# Editing an antibody against ADP-ribosylation/crystallin J1

A tryptophan on a helix, with charged and polar neighbours and several loops nearby, marks this site on the bacterial protein ADP-ribosylation/crystallin J1. The binder is an antibody Fv, numbered sequentially along its heavy and light chains. All structures and binding effects here come from a prediction model, not from laboratory tests.

Target sequence: MIAPTRLYRPVGEAELALIEAAGWRAFPPRLAEQPIFYPVLNFEYAEQIARDWNSKHEDAGVGYVVEFDLTGDPTGRWPVQIAGGRTHQELWVPAEELDAFNELIDGKIRLSATYREGRMVGKAE

Starting design: VH: QVQLVQSGGGVVQPGRSLKLSCLASGYSITNYIMNWVKQRPGRGLEWIGRILVKSGKTHYNQDFKDRFTISRDKSKNTLYLQMNSLRPEDTAVYYCARILKRWIADWGQGTLVTVSS VL: DIQMTQSPSTLSASVGDRVTITCKASENINSFLSWYQQKPGKAPKLLIYGASNLETGVPSRFSGSGSGTDFTLTISSLQPDDFATYYCGQIYSVPFTFGQGTKVEVK

This is the structural model for those sequences.
């Protein structure tokens, strides 16, 4: 049966600021050279990226995991892709379909965890 | 079409300096991490360092930190490698490369530097 | 610094062979590993990113596996175009480092 779909996304300082500016209801448009939006299906995969890439290699020295719920099952439209080990599950949402994806978001996008220089510095309940 | 076109190599005497250039086309380098990688003849790849182009912040392999400097000119969409106090072991092909999405994905064609008397 | 050790350094193989190259990191790099192919006179070419993901345009006979410290590149049926030198590289922490390379040559 269909379970509630919770998704995660690793974001840096700039993307988090844009999410906040949108009232925590939408992800920002993609840059032309970045044509795919990659939400991920598990916290551990998002954490790996936010902790080990964003917080270590981006200018702000910080990475975040955000979480959000969808009103429907997104996998019929955007099939699950496995990007490494079995927990590395993500959706590949084309940039031109991001508006449709954002409309499925149920409630607000929420800050789940914060990382600085490769270490967790905050976790939401 | 994304392309990194390198220039500035050649034959130089030990102790001299040389500045390599890497011109990007098809995108602006401003929002990317750019890298330099060394490859001695018949040897493997050795990362020299990177620059976060927007801020200008750099990180270096300690083996190169004292003699090599990475810089850029955002208005010319160009990455540079300044090499000082050159030694015979600096004889190598030098690559510039872009990190895309979290991976070193785009490489320039390479520039040969030969340090010889 | 994270040391990347490839095995073997040189591999003799025939067209049609299954080829396996290993890469070992001196500490956990999760899946922040890529595989590159390099032919003489050419720049390295990204084959595999994130340990197991094929780059666009790379033939499906190439595959990657592993996480943590032990990684494998496999060519399921070697083709003439596959004779080259292969490198693993980690982007987990600076300084970024590469394996010493594996030359795949005609048997």
């Amino acid at each position: 049966m269909i379970a509630p779909t919770r998704l995660y996304r690793p974001v840096g300082e700039a993307e988090l600021a844009l999410i906040e500016a949108a009232g925590w209801r939408a992800f920002p448009p993609r840059l032309a050279e970045q044509p795919i939006f990659y939400p991920v299906l598990n916290f551990e995969y998002a954490e790996q990226i936010a902790r080990d890439w964003n917080s270590k290699h981006e200018d702000a020295g910080v990475g975040y995991v955000v979480e959000f719920d969808l009103t429907g099952d997104p996998t019929g439209r955007w099939p699950v892709q496995i990007a490494g080990g079995r927990t590395h599950q993500e959706l590949w949402v084309p940039a031109e379909e991001l508006d449709a994806f954002n409309e499925l978001i149920d409630g607000k996008i929420r800050l789940s965890a914060t990382y600085r220089e490769g270490r967790m510095v905050g976790k939401a309940e | 079409q994304v392309q990194l076109v390198q220039s500035g190599g050649g034959v130089v005497q030990p102790g001299r300096s040389l500045k390599l250039s890497c011109l990007a086309s098809g995108y602006s380098i401003t929002n990317y991490i750019m890298n330099w990688v060394k490859q001695r003849p018949g040897r493997g790849l050795e990362w020299i360092g990177r620059i976060l182009v927007k801020s200008g912040k750099t990180h270096y392999n300690q083996d190169f930190k004292d003699r090599f400097t990475i810089s850029r000119d955002k208005s010319k969409n160009t990455l540079y490698l300044q090499m000082n106090s050159l030694r015979p072991e600096d004889t190598a092909v030098y690559y510039c490369a872009r990190i895309l999405k979290r991976w070193i994905a785009d490489w320039g064609q390479g520039t040969l530097v030969t340090v010889s008397s | 610094d994270i040391q990347m050790t490839q095995s073997p350094s040189t591999l003799s193989a025939s067209v049609g062979d299954r080829v396996t190259i290993t890469c070992k990191a001196s500490e956990n790099i999760n899946s922040f590993l890529s595989w590159y192919q390099q032919k003489p006179g050419k720049a390295p070419k990204l084959l595999i990113y994130g340990a197991s993901n094929l780059e666009t345009g790379v033939p499906s006979r190439f595959s990657g596996s592993g996480s943590g410290t032990d990684f494998t590149l496999t060519i399921s049926s070697l083709q003439p175009d596959d004779f080259a030198t292969y490198y693993c590289g980690q982007i987990y922490s600076v300084p970024f480092t590469f394996g010493q390379g594996t030359k795949v040559e005609v048997k």

Each trial edits the current lead, initially the starting design, and is compared with it.

## Trial 1: heavy R102K

What happens when lysine replaces this CDR-H3 arginine?

Prediction: Binding is weaker. Both side chains rest against target I49 and W53, and both are positive. Arginine's flat guanidinium group may suit the tryptophan ring better than lysine's amine does.

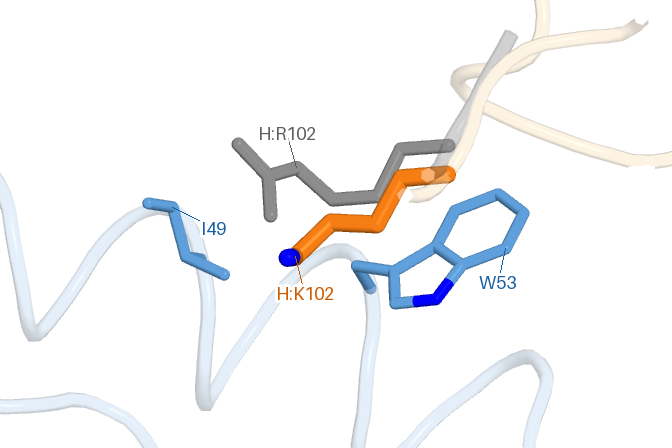
Heavy R102K beside target I49 and W53, with the old side chain gray, the new one orange and target residues blue. Here and below, any dashes link polar atoms that lie close in one sampled model; the discussion ignores those that don't recur across predictions.

## Trial 2: heavy L52I + light F96M

How do hydrophobic swaps in CDR-H2 and CDR-L3 fare?

Prediction: The pair badly underperforms in silico. Heavy L52 lies against target D59, and light F96 against target H57, but the variant cannot be placed reliably. Shape may matter beyond hydrophobicity, though either edit could be responsible.

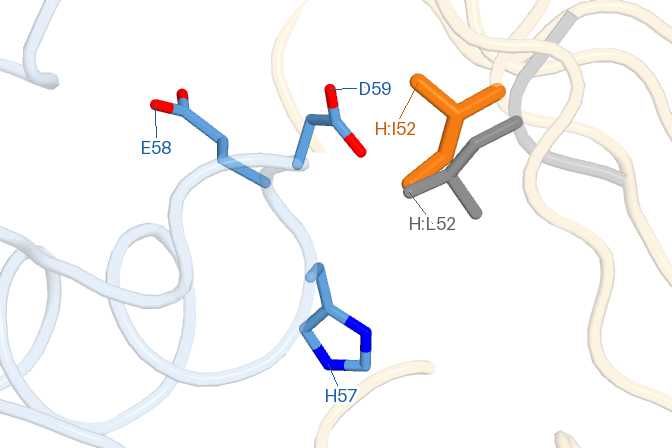
Heavy L52I with target H57, E58 and D59.

## Trial 3: heavy Y32V + light F96S

What follows from replacing aromatic rings in CDR-H1 and CDR-L3?

Prediction: Binding is much weaker, and no dependable complex emerges. Valine lacks the hydroxyl and ring available to heavy Y32, which hydrogen-bonds and packs with target E33. Serine offers little of the surface light F96 presents to target H57. Either loss could matter.

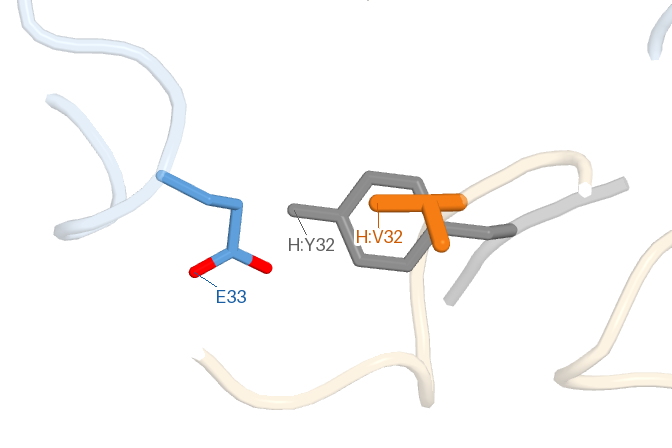
Heavy Y32V with target E33.

## Trial 4: heavy I99V + light S93T

What does removing a carbon in CDR-H3 and adding one in CDR-L3 do?

Prediction: The variant is far inferior by the score. Heavy I99 contacts target W53, while light S93 only grazes target K56 and H57. Shorter reach or added crowding could be the cause, but the variant's placement is too uncertain to tell.

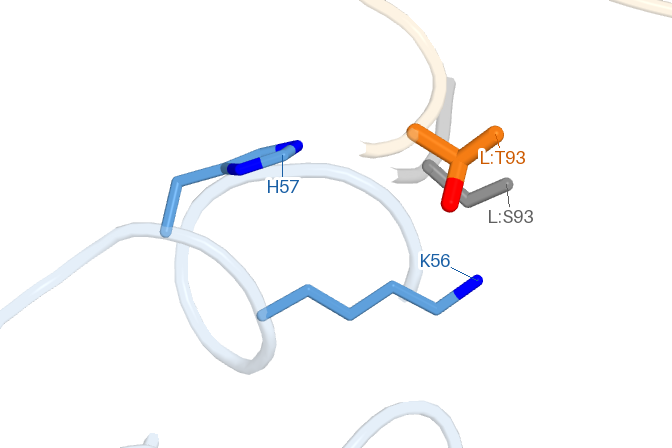
Light S93T with target K56 and H57.

## Trial 5: light F32I

How does isoleucine compare with phenylalanine in CDR-L1?

Prediction: It underperforms in silico. The ring spans target Q48, D52 and W53, whereas isoleucine just brushes D52. A broad, flat side chain appears to cover this helix better than a compact, branched one.

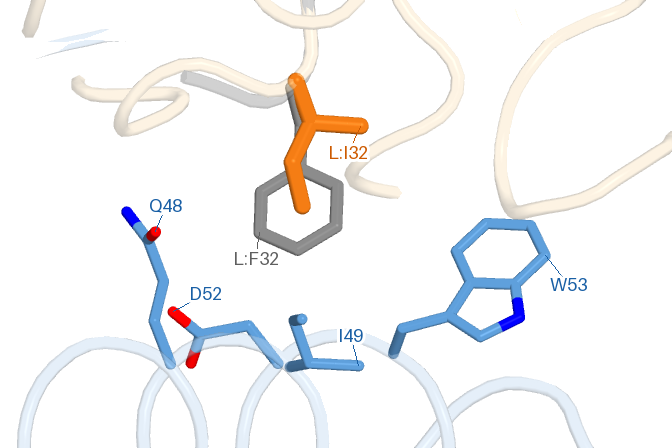
Light F32I with target Q48, I49, D52 and W53.

## Trial 6: light S93L

What happens with leucine at this CDR-L3 position?

Prediction: Binding is far weaker, with no trustworthy binding geometry. Although serine hardly meets target K56 and H57, this edit alone causes the drop. A larger, less polar side chain may fit poorly here, which would also agree with trial 4.

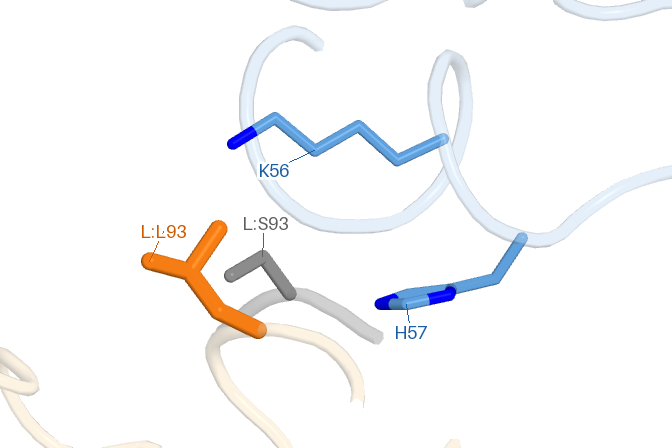
Light S93L with target K56 and H57.

## Trial 7: heavy L52F + heavy I99R

How do larger residues in CDR-H2 and CDR-H3 fare?

Prediction: They are greatly inferior by the score, and the complex is left unresolved. Phenylalanine adds bulk where leucine meets target D59, and arginine brings charge where isoleucine meets target W53. Either could disturb the fit.

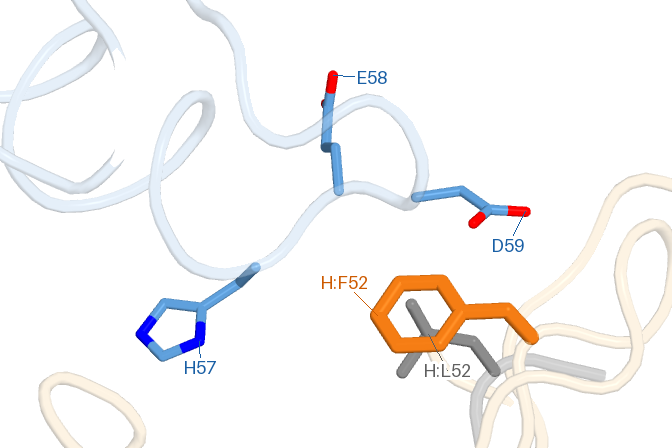
Heavy L52F with target H57, E58 and D59.

## Trial 8: heavy L100N

What does a polar residue do at this CDR-H3 position?

Prediction: Binding is stronger, and the variant becomes the current lead. Neither leucine nor asparagine touches the target consistently, but light S93 gains a hydrogen bond to target K56. The effect seems indirect, perhaps through a change in loop shape.

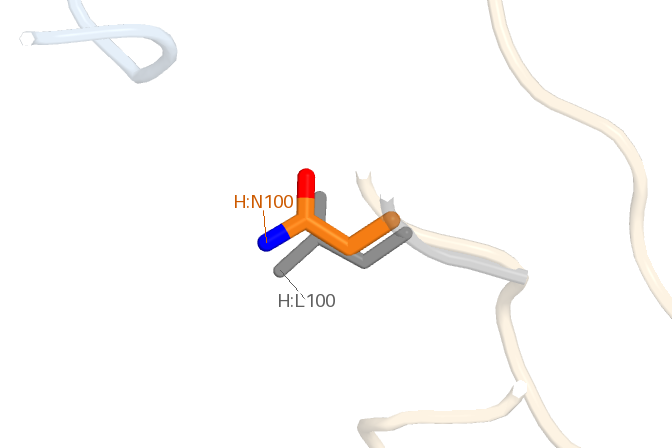
Heavy L100N, with no target residue close enough to draw.

## Trial 9: heavy K101R + light N53S

What comes of arginine in CDR-H3 and serine in CDR-L2?

Prediction: The pair outperforms the current lead in silico, so both edits carry forward. Heavy R101 keeps lysine's contact with target Y38 and adds a salt bridge to target E90, plausibly helped by its broader charged tip.

Light S53 hydrogen-bonds to the target backbone at I82 and G84, where asparagine used A83 and G84, and still leans on A83. Light F32 also regains a contact with target Q48 that had lapsed. The credit cannot be divided between the edits.

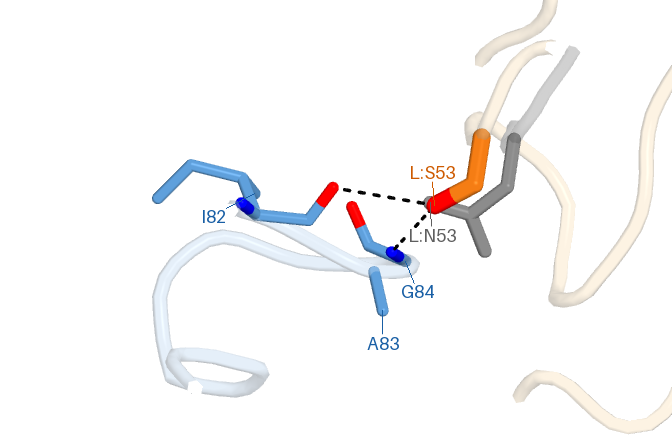
Light N53S with target I82, A83 and G84.

## Trial 10: heavy G26N + heavy S28K

How does the design respond to these CDR-H1 changes?

Prediction: Binding is essentially unchanged, and the current lead stays. Heavy position 26 skims target E33 before and after, while heavy K28 loses serine's faint contact with it. The new positive charge finds no steady partner.

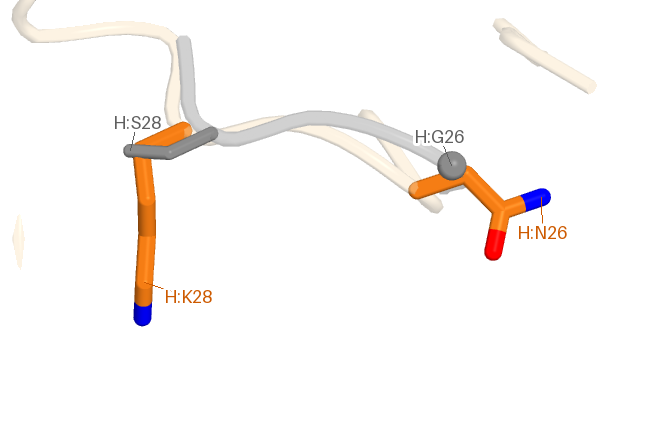
Heavy G26N + heavy S28K, with no target residue close enough to draw.

## Trial 11: heavy S55T + light S53I

What do branched side chains bring to CDR-H2 and CDR-L2?

Prediction: The result is inferior by the score. Heavy T55 preserves the hydrogen bond to target D59 and adds packing there. Light I53 touches target A83 and W92 but gives up serine's backbone hydrogen bonds, and light F32 leaves target Q48. The added bulk may shift the fit, though neither edit is isolated.

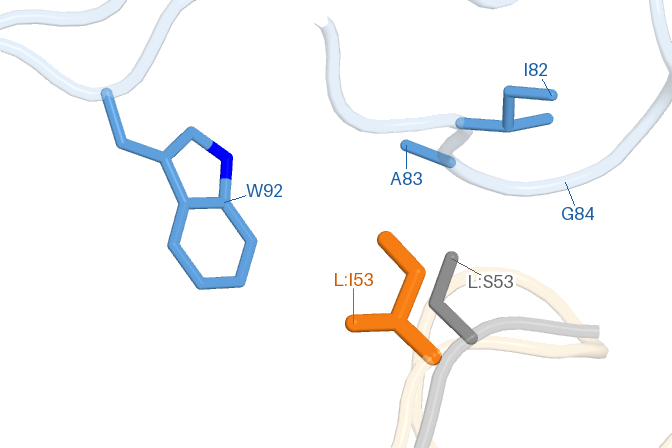
Light S53I with target I82, A83, G84 and W92.

## Trial 12: light S53Q + light I91D

How do an amide in CDR-L2 and an acid in CDR-L3 fare?

Prediction: Binding is much weaker. Light Q53 keeps the bond to target I82, drops the one to G84 and reaches W92, while light S52 also bonds to I82. Light D91 only brushes target W53 and H57, where isoleucine packed against W53. Heavy I33 loses target W53, and light F32 loses target Q48. A partly buried negative charge beside the tryptophan is a plausible, unproven cause.

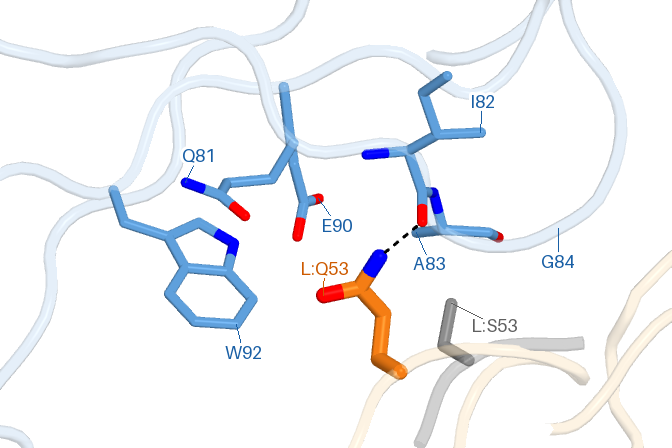
Light S53Q with target Q81, I82, A83, G84, E90 and W92.

## Trial 13: light S53P

What happens when proline enters CDR-L2?

Prediction: The variant is about level by the score, so serine stays. Proline keeps the contact with target A83 but makes neither backbone hydrogen bond. Those bonds therefore look dispensable, or proline's rigidity compensates for them.

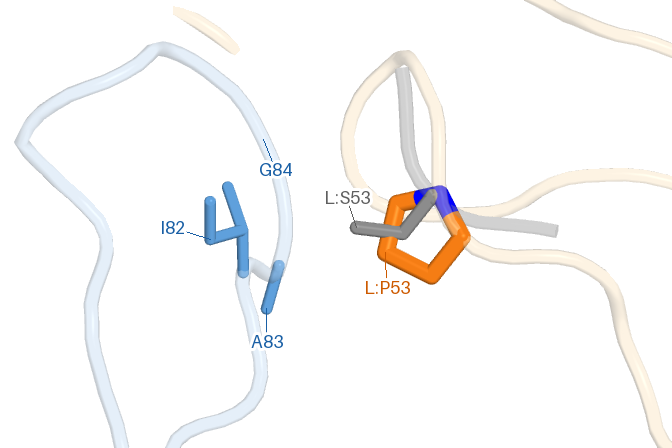
Light S53P with target I82, A83 and G84.

## Trial 14: heavy R50Q + heavy S55K

What follows from relocating a positive charge within CDR-H2?

Prediction: The design underperforms severely in silico, with no credible docking arrangement. Heavy R50 both packs and hydrogen-bonds with target H57, and heavy S55 bonds to target D59. Glutamine may be too short or lysine too long to take over.

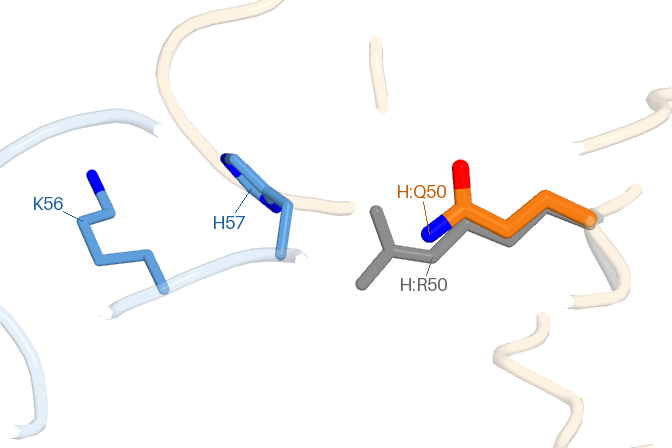
Heavy R50Q with target K56 and H57, the variant laid onto the earlier design's pose.

## Trial 15: light Y92W

How does tryptophan compare with tyrosine in CDR-L3?

Prediction: Binding is weaker. Both rings lie against target D52, and both residues use their backbone to bond with target K56 and H57. However, heavy I33 loses target W53, suggesting that the larger ring nudges the interface.

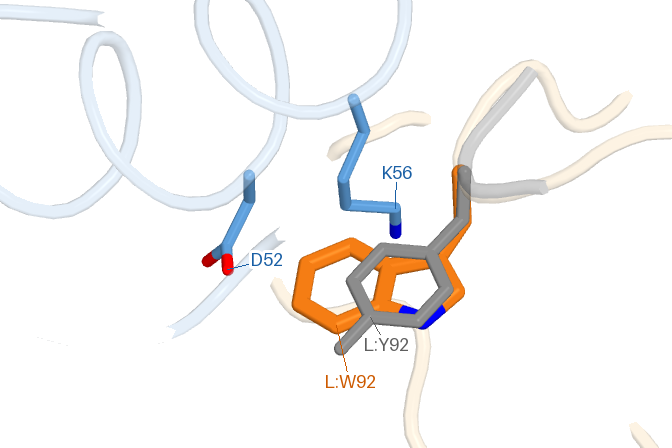
Light Y92W with target D52 and K56.

## Trial 16: light S31R + light Y92S

What comes of a longer residue in CDR-L1 and a shorter one in CDR-L3?

Prediction: Together they underperform in silico. Light R31 settles against target G84 and H88, where serine only skirted Q48, G85 and H88. Light S92 retains the backbone bonds but loses target D52, and heavy I33 again parts from target W53. The new contacts may not repay those losses.

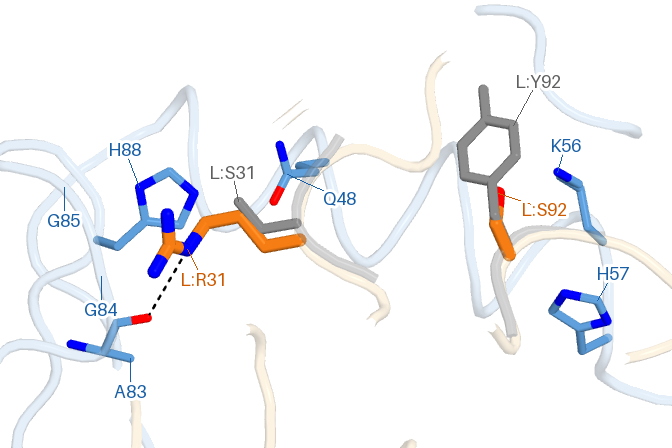
Light Y92S + light S31R with target Q48, K56, H57, A83, G84, G85 and H88.

## Trial 17: heavy N31Y + light I91T

What do tyrosine in CDR-H1 and threonine in CDR-L3 contribute?

Prediction: The pair is superior by the score and becomes the current lead. Heavy Y31, like asparagine, meets target L31, and its ring may suit that hydrophobic partner better. Light T91 trades packing on target W53 for glancing contact with W53 and H57, and light S53 leaves target A83. The contacts do not clearly explain the gain, and neither edit is tested alone.

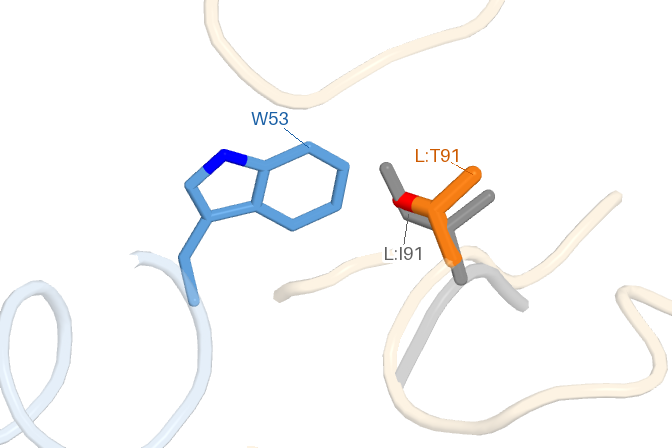
Light I91T with target W53.

## The resulting design

The best design overall carries heavy N31Y + L100N + K101R and light N53S + I91T. Its predicted binding is far stronger than the starting design's, and its interface is modelled with confidence.

Final design: VH: QVQLVQSGGGVVQPGRSLKLSCLASGYSITYYIMNWVKQRPGRGLEWIGRILVKSGKTHYNQDFKDRFTISRDKSKNTLYLQMNSLRPEDTAVYYCARINRRWIADWGQGTLVTVSS VL: DIQMTQSPSTLSASVGDRVTITCKASENINSFLSWYQQKPGKAPKLLIYGASSLETGVPSRFSGSGSGTDFTLTISSLQPDDFATYYCGQTYSVPFTFGQGTKVEVK

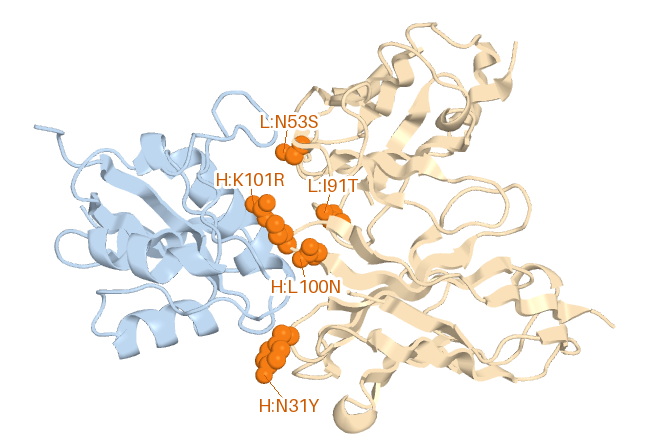
The whole final complex, with the target pale blue, the binder pale orange and side chains that differ from the start as orange spheres.

## What this target wants

The predictions favor surrounding target W53 with hydrophobic and flat side chains: heavy I33, I99 and R102, and light F32 and F96. Along the same helix, light Y92 covers target D52 and bonds through its backbone to K56 and H57, while heavy R50 also holds H57. Single edits support keeping heavy R102, light F32, light Y92 and the small light S93.

Around this core, the favored design sets heavy Y31 against target L31, heavy Y32 against E33 and Q34, heavy L52 and S55 against D59, and heavy R101 against Y38 and E90. The predictions also prefer asparagine to leucine at heavy 100, and accept serine or proline at light 53.

They argue against leucine at light 93, isoleucine at light 32, tryptophan at light 92 and lysine at heavy 102. Evidence from paired edits is less certain, but suggests avoiding an acid at light 91, bulk at light 53, and changes to heavy Y32, R50, L52 and I99 or light F96.